Designing an antibody Fv against a PaREP1 family protein

The target is a PaREP1 family protein from the TACK group: MGESSKILTASDVLIEEADDLLSKGDITQASEKYYKAAEESIKLLVKILDIKEIMEKVEKDGYWDLGTLDEAVQKISEKVKKSEVFEYWMSAVAILTANLSVDELENEAKEVRKLVRIADEIVNSGMA

The starting Fv, numbered sequentially along each chain: VH: EVQLVQSGAEVKKPGSSVKVSCKASGGNFILFAFSWVRQAPGQGLEWMGVIAPLLNYINYAQKFQGRVTITADESTSTAYMELSSLRSEDTAVYYCARIRYISPRGSGLEYWGQGTLVTVSS VL: NFMLTQPHSVSESPGKTVTISCTRSSGSIDDHYVQWYQQRPGSAPTTVIYDNSRRPSGVPDRFSGSIDSSSNSASLTISGLKTEDEADYYCQSGERGFTNWVFGGGTKLTVL

Predicted complex (target, then binder):
Amino acid sequence: MGESSKILTASDVLIEEADDLLSKGDITQASEKYYKAAEESIKLLVKILDIKEIMEKVEKDGYWDLGTLDEAVQKISEKVKKSEVFEYWMSAVAILTANLSVDELENEAKEVRKLVRIADEIVNSGMA
Amino acid sequence: EVQLVQSGAEVKKPGSSVKVSCKASGGNFILFAFSWVRQAPGQGLEWMGVIAPLLNYINYAQKFQGRVTITADESTSTAYMELSSLRSEDTAVYYCARIRYISPRGSGLEYWGQGTLVTVSS
Amino acid sequence: NFMLTQPHSVSESPGKTVTISCTRSSGSIDDHYVQWYQQRPGSAPTTVIYDNSRRPSGVPDRFSGSIDSSSNSASLTISGLKTEDEADYYCQSGERGFTNWVFGGGTKLTVL
Repeated sequence: MGESSKILTASDVLIEEADDLLSKGDITQASEKYYKAAEESIKLLVKILDIKEIMEKVEKDGYWDLGTLDEAVQKISEKVKKSEVFEYWMSAVAILTANLSVDELENEAKEVRKLVRIADEIVNSGMA
Repeated sequence: EVQLVQSGAEVKKPGSSVKVSCKASGGNFILFAFSWVRQAPGQGLEWMGVIAPLLNYINYAQKFQGRVTITADESTSTAYMELSSLRSEDTAVYYCARIRYISPRGSGLEYWGQGTLVTVSS
Repeated sequence: NFMLTQPHSVSESPGKTVTISCTRSSGSIDDHYVQWYQQRPGSAPTTVIYDNSRRPSGVPDRFSGSIDSSSNSASLTISGLKTEDEADYYCQSGERGFTNWVFGGGTKLTVL
């Protein structure tokens, strides 16, 4: 019986931190962590999937902005053939912009976890 | 204070186009999404489409695909809906509405414009 | 595509309770949040329930929304009915991913 090790990403840590903050009622800090988890998953996916257009744009600009993340999400969705990647990103943007209540944040965070899982699955399959 | 102020009523001939504006105030325009909904006289509400500028996202109801164009101008905080090849059954009040937030499980229309009557007469 | 079916009209006396149904024809009512809009004659719609059961600020707590998965339906309940509640009421739902929004046909509420 073989065991495989799971690689924990920066997004996994951010999700755990966000969950703890949310359980304490710190909506603002939890929201920041959940959004950051989604952002880090997008950056990781761009790198792992070798999405050259996005990497070149970031190298030239010296930073990521939301527009670049939006473009990245669309290219990721196309490359992995999963339109739901954009759906999960919708939830991350809502967390960033909409001043969600605790219950709303819980619901949208479930979608962000699905994005993190996609990134984790690709990382773990590539590392196996 | 949030307001969605739409352009005035229009009378159009069949075969022409109409472009309705929706100027938003209150909050940061680019952060919101805007939906267009119409209501023919004596009829119910009908969804036409949505624009979410921050996400570079536009989606149209299937019924209007090919005839409707929804745009946004961040510099003037204004959303637009253009409907082409007008017919008498396009006579309706056209509403813009602000979407509270975008979610894959949906979200509600939180603020509505006053409506724009478009009359298509032969 | 799916449809949302509402009764054409309902009526009830002041002080009583009314329930307006909204039945989804295909797919699950649980797949997408249900919203309820109120429209008085000559006015734009306003939101009275969002995300199945939540009330916007300023909407009285006598308005409530619920989901029934077994009948694939949503309900708007208005208790302590007042004459100012006389209006048309529309439910709204959609398909996942912001791809297809559908309104119910509307229900005219008459308060005697």

All structures and binding effects here are predictions rather than measurements, and they may be mistaken.

Design 1. Heavy L31I: binding is predicted to improve over the starting Fv. This CDR-H1 residue rests against T97 on a target helix, as either leucine or isoleucine. Moving the branch closer to the backbone may give a snugger fit to the threonine, but the partner is unchanged and the contacts do not explain the gain. This becomes the working design.

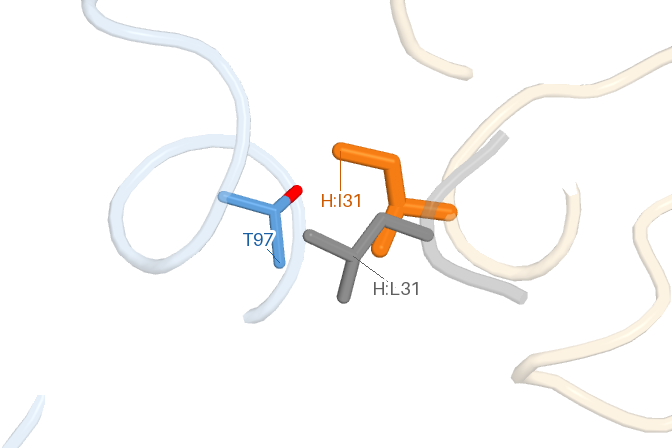
Heavy L31I beside target T97, with the old side chain in gray, the new one in orange and the target residue in blue. Dashes in these pictures mark polar contacts in a single prediction; only those that persist from model to model count as bonds in the text.

Design 2. The heavy P104H/light G97D variant is predicted to engage the target far less strongly than the working design. In CDR-H3, heavy P104 lies against target E87, M90 and E111. Histidine keeps E111 and hydrogen-bonds to target E108, but gives up E87 and M90, while heavy Y101 picks up target E104. In CDR-L3, light G97 only grazes target E87 and M90, and the aspartate brings a negative charge to the edge of E87. Lost packing or charge repulsion could be responsible, and neither mutation is kept.

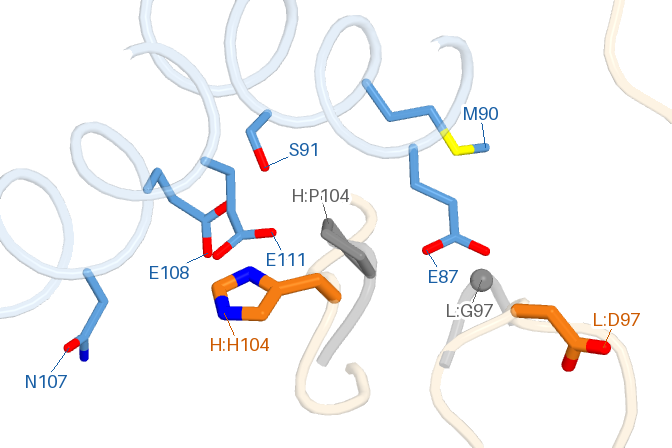
Heavy P104H/light G97D with target E87, M90, E108 and E111.

Design 3. Engineered into the working design, heavy Y101N/light R96S greatly loosens predicted binding. The ring of heavy Y101, in CDR-H3, covers target A94, A98, L100 and E108. Light R96, in CDR-L3, forms salt bridges with target E87 and E111, although it also sits near target K114. The variant cannot be placed reliably, so its contacts are unknown. Shortening these side chains plausibly sacrifices both hydrophobic burial and charge pairing, and the pair is dropped.

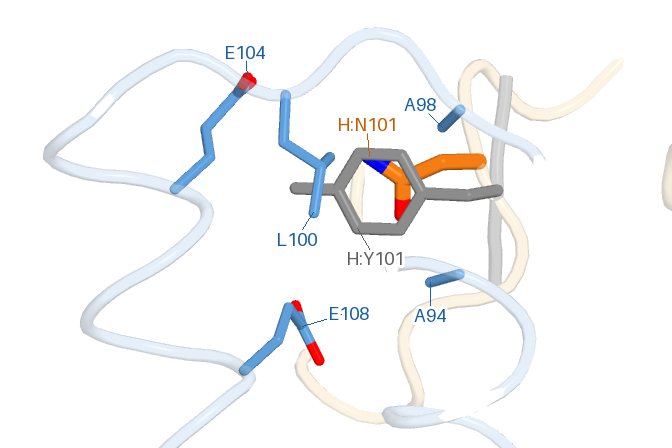
Heavy Y101N with target A94, A98, L100 and E108.

Design 4. For this binder, heavy L55F is predicted to hinder binding. The CDR-H2 leucine sits on a hydrophobic helical surface made of target F86, M90 and V93. Phenylalanine keeps these partners and reaches target W89, and heavy R105 now meets target N107, but heavy Y57 loses its contact with F86. The larger ring may gain its reach at a neighbour's expense. Leucine stays.

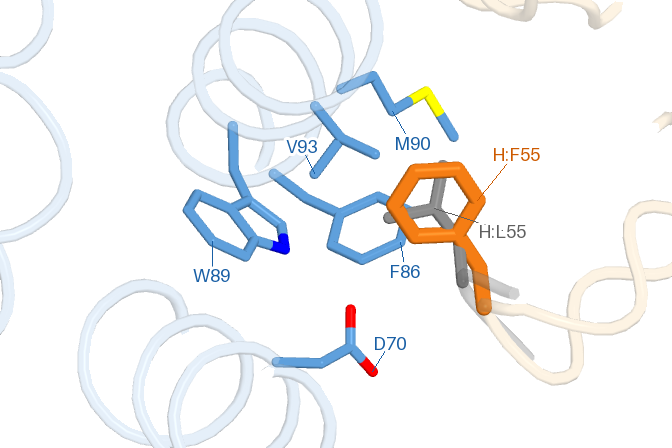
Heavy L55F with target F86, W89, M90 and V93.

Design 5. Heavy L55T: predicted binding deteriorates sharply versus the working design. Threonine still touches target M90 and V93 but trades F86 for D70, and heavy P104 comes away from target M90. A short, partly polar side chain probably covers this hydrophobic patch poorly, so the working design again keeps its leucine.

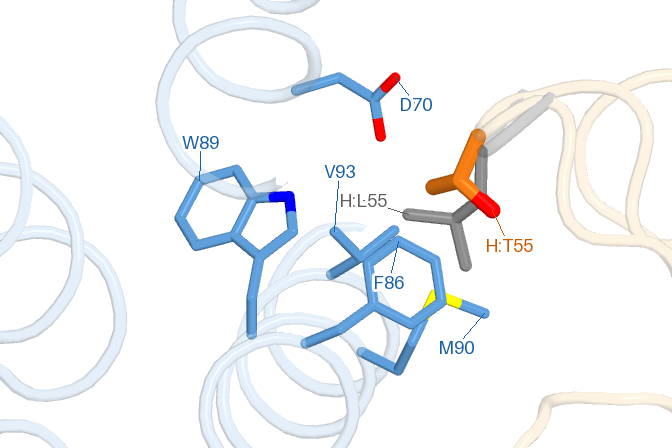
Heavy L55T with target D70, F86, M90 and V93.

Design 6. The heavy L54I/I102V variant is predicted to engage the target more strongly than the working design. In CDR-H2, heavy I54 retains the leucine's contact with target L66 and adds V93, on the patch that heavy L55 occupies. In CDR-H3, heavy V102 sits against target M90 as the isoleucine did, with one carbon fewer. The added hydrophobic contact is an attractive explanation, but neither mutation is tested alone. Both join heavy L31I in the working design.

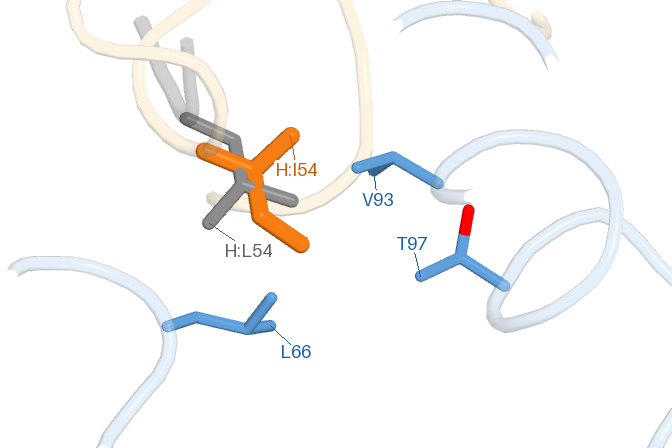
Heavy L54I with target L66, V93 and T97.

Design 7. Engineered into the updated working design, heavy L55F roughly preserves predicted binding. The ring again adds target W89 to F86, M90 and V93. This time heavy I54 loses target V93, while heavy Y101 gains packing against target E108 and light R54, in CDR-L2, gains a salt bridge to target E104. These changes may cancel. In both backgrounds phenylalanine costs a neighbour a contact and brings no net benefit, and it is not carried forward.

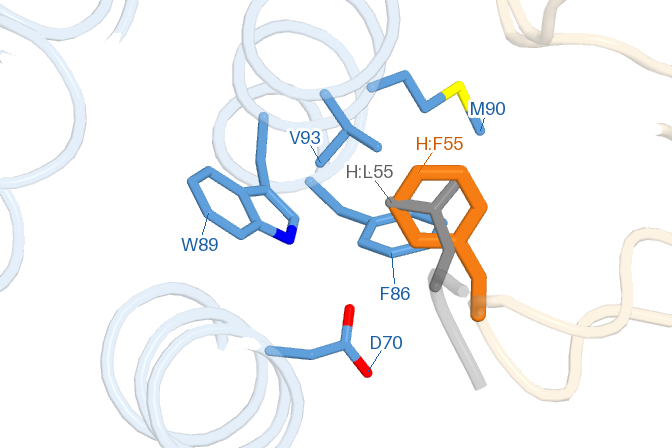
Heavy L55F with target D70, F86, W89, M90 and V93.

Design 8. For this binder, heavy Y101F/light R96E is expected to hinder binding. Phenylalanine covers target A94, A98 and L100 just as tyrosine does. Light E96, however, loses the arginine's salt bridges to target E87 and E111 and finds no stable partner. The hydrogen bond from light Y33 to target N107 also goes, as does the salt bridge from light R54 to target D103. Heavy R105 now contacts target N107 and pairs with E111, while coming close to the like-charged target K110. Reversing a charge beside an acidic surface looks the likelier cause, though a cost from the missing hydroxyl cannot be excluded. Neither mutation is kept.

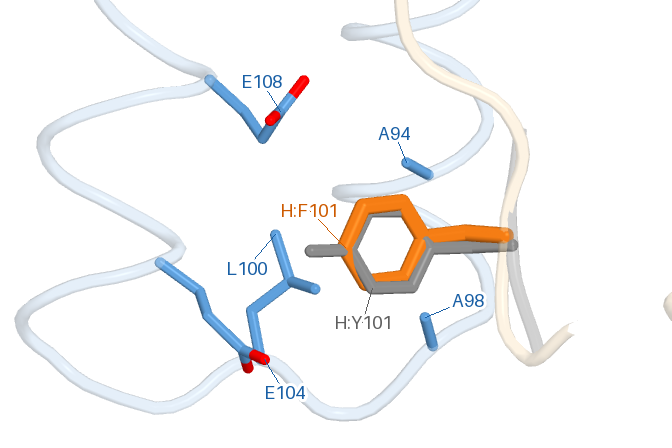
Heavy Y101F with target A94, A98 and L100.

Design 9. Heavy Y101K/P104L: predicted binding falls far below that of the working design. The tyrosine normally lies over target A94, A98 and L100, and the proline against target E87, M90 and E111, but there is no trustworthy model of their replacements. Lysine would bring a charge to a nonpolar patch, and leucine would remove the proline's restraint on the CDR-H3 backbone. Either might account for the result, and both are discarded.

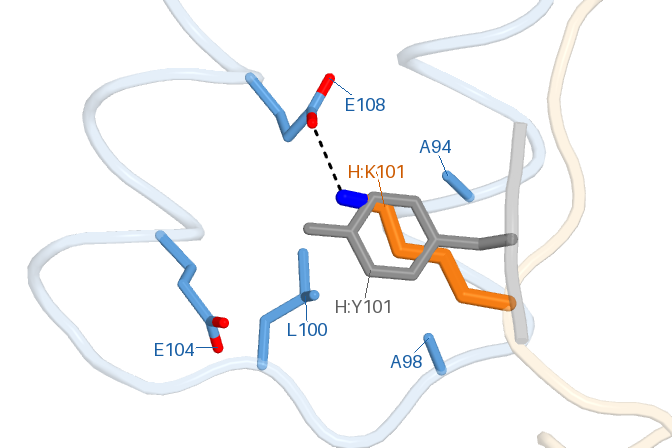
Heavy Y101K with target A94, A98, L100, E104 and E108.

Design 10. The heavy P104K variant is predicted to engage the target much less strongly than the working design. With target E87 and E111 among the proline's partners, lysine might seem a natural match, yet no convincing bound arrangement emerges. Here the loss belongs to this position alone. The compact ring probably shapes the loop and fits against target M90 in a way that a longer side chain cannot, which would also fit the designs containing histidine or leucine here. Proline stays.

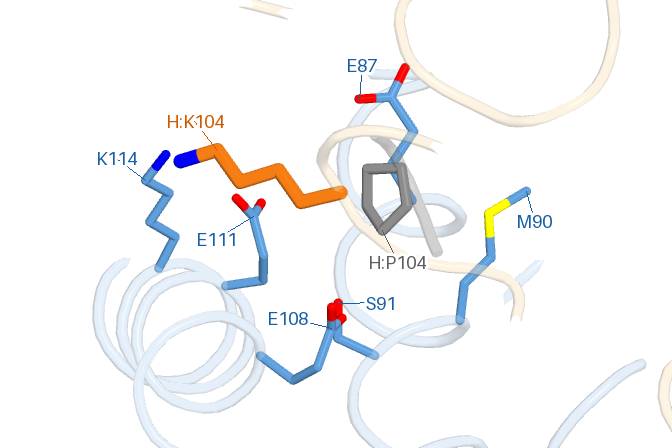
Heavy P104K laid onto the earlier design's pose, with target E87, M90, E108 and E111.

Design 11. Engineered into the working design, heavy S103G markedly loosens predicted binding. This CDR-H3 serine hydrogen-bonds to target E108, whereas glycine only brushes E108 and M90. A hydroxyl is a good donor to a carboxylate, and its removal probably matters. Glycine may also make the loop more flexible and so more costly to order. The serine is retained.

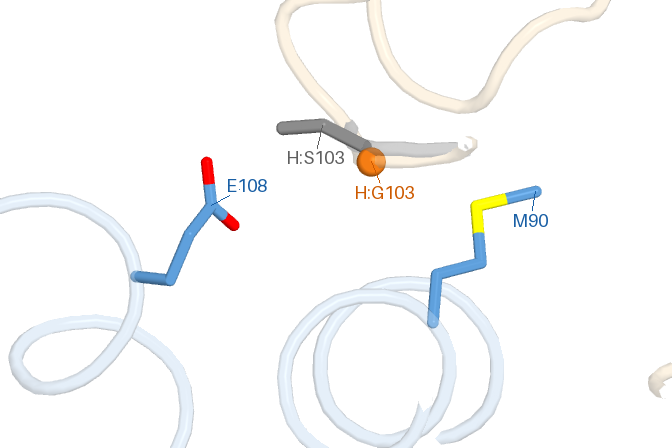
Heavy S103G with target M90 and E108.

Design 12. For this binder, heavy S103W is predicted to hinder binding severely. The modelled complex is too uncertain to show what replaces the serine's hydrogen bond to target E108. An indole is probably too bulky to fit here and offer the same geometry. Taken with the glycine result, this suggests a need for a small hydrogen-bonding side chain, and the working design is unchanged.

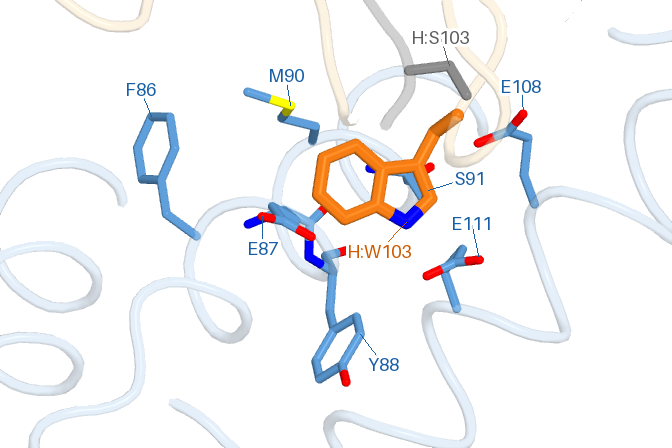
Heavy S103W laid onto the earlier design's pose, with target E87, M90, S91 and E108.

Design 13. Heavy L55Q/S103G: computed binding deteriorates steeply versus the working design. Glutamine leaves the leucine's patch of target F86, M90 and V93 for A94, and glycine again forfeits the hydrogen bond to target E108. The binder appears to shift. Heavy I54 exchanges target L66 and V93 for T97, which heavy I31 loses, while heavy R100 hydrogen-bonds to the backbone of target N99 and heavy Y101 meets target E104. Heavy S103G is already very costly alone, so the glutamine's share is unclear. Neither is carried forward.

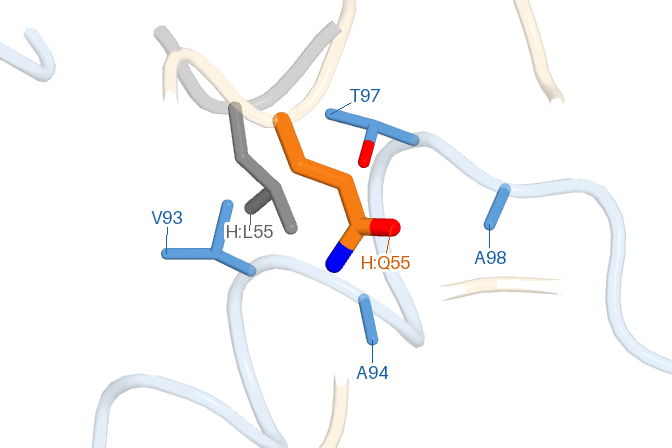
Heavy L55Q, with the old binder laid onto the new pose, beside target V93, A94, T97 and A98.

Design 14. The heavy Y101R/P104L variant is expected to engage the target far more weakly than the working design. It replaces the ring that covers target A94, A98 and L100 and the proline that meets target E87, M90 and E111, and it yields no dependable structure. Arginine, like lysine, may suit the nonpolar patch poorly. Both appear only alongside heavy P104L, however, and losing the proline could be enough. The working design stands.

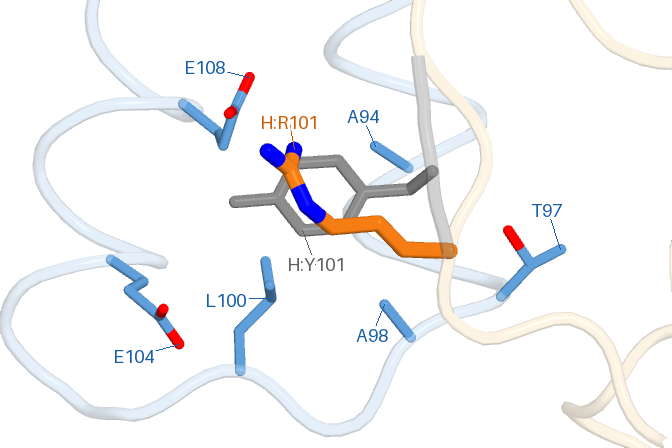
Heavy Y101R with target A94, T97, A98 and L100.

The best design overall is design 6, which carries heavy L31I/L54I/I102V and an unchanged light chain. It is predicted to bind better than the starting Fv, and its interface is modelled with confidence.

Its sequence: VH: EVQLVQSGAEVKKPGSSVKVSCKASGGNFIIFAFSWVRQAPGQGLEWMGVIAPILNYINYAQKFQGRVTITADESTSTAYMELSSLRSEDTAVYYCARIRYVSPRGSGLEYWGQGTLVTVSS VL: NFMLTQPHSVSESPGKTVTISCTRSSGSIDDHYVQWYQQRPGSAPTTVIYDNSRRPSGVPDRFSGSIDSSSNSASLTISGLKTEDEADYYCQSGERGFTNWVFGGGTKLTVL

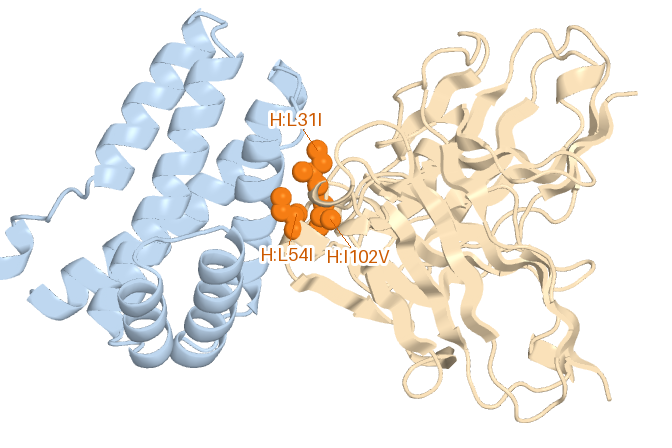
The whole final complex, with the target in pale blue, the binder in pale orange and the side chains that differ from the start as orange spheres.

The predictions favor medium-sized aliphatic side chains over the target's helical surface at L66, F86, M90, V93 and T97. That means isoleucine at heavy 31, leucine at heavy 55, and heavy I54 and V102 taken as a pair, with heavy Y57 and light F98 adding aromatic packing around target M90. In CDR-H3 they favor a small hydrogen-bond donor, serine, at heavy 103 facing target E108, followed by proline at heavy 104. An aromatic ring at heavy 101 over target A94, A98 and L100, and a positive charge at light 96 beside target E87 and E111, also appear preferred, though that evidence comes only from combined mutations. Heavy R100, light R54 and light Y33 supply polar contacts to target E104, D103 and N107 respectively, but are not themselves tested.

The predictions argue against threonine at heavy 55, glycine or tryptophan at heavy 103, replacing heavy P104, and probably placing acidic CDR-L3 residues near target E87. Extra bulk at heavy 55 is neutral at best. The predicted gains come from modest changes in the shape of hydrophobic side chains, with the serine, the proline and the salt bridges left in place.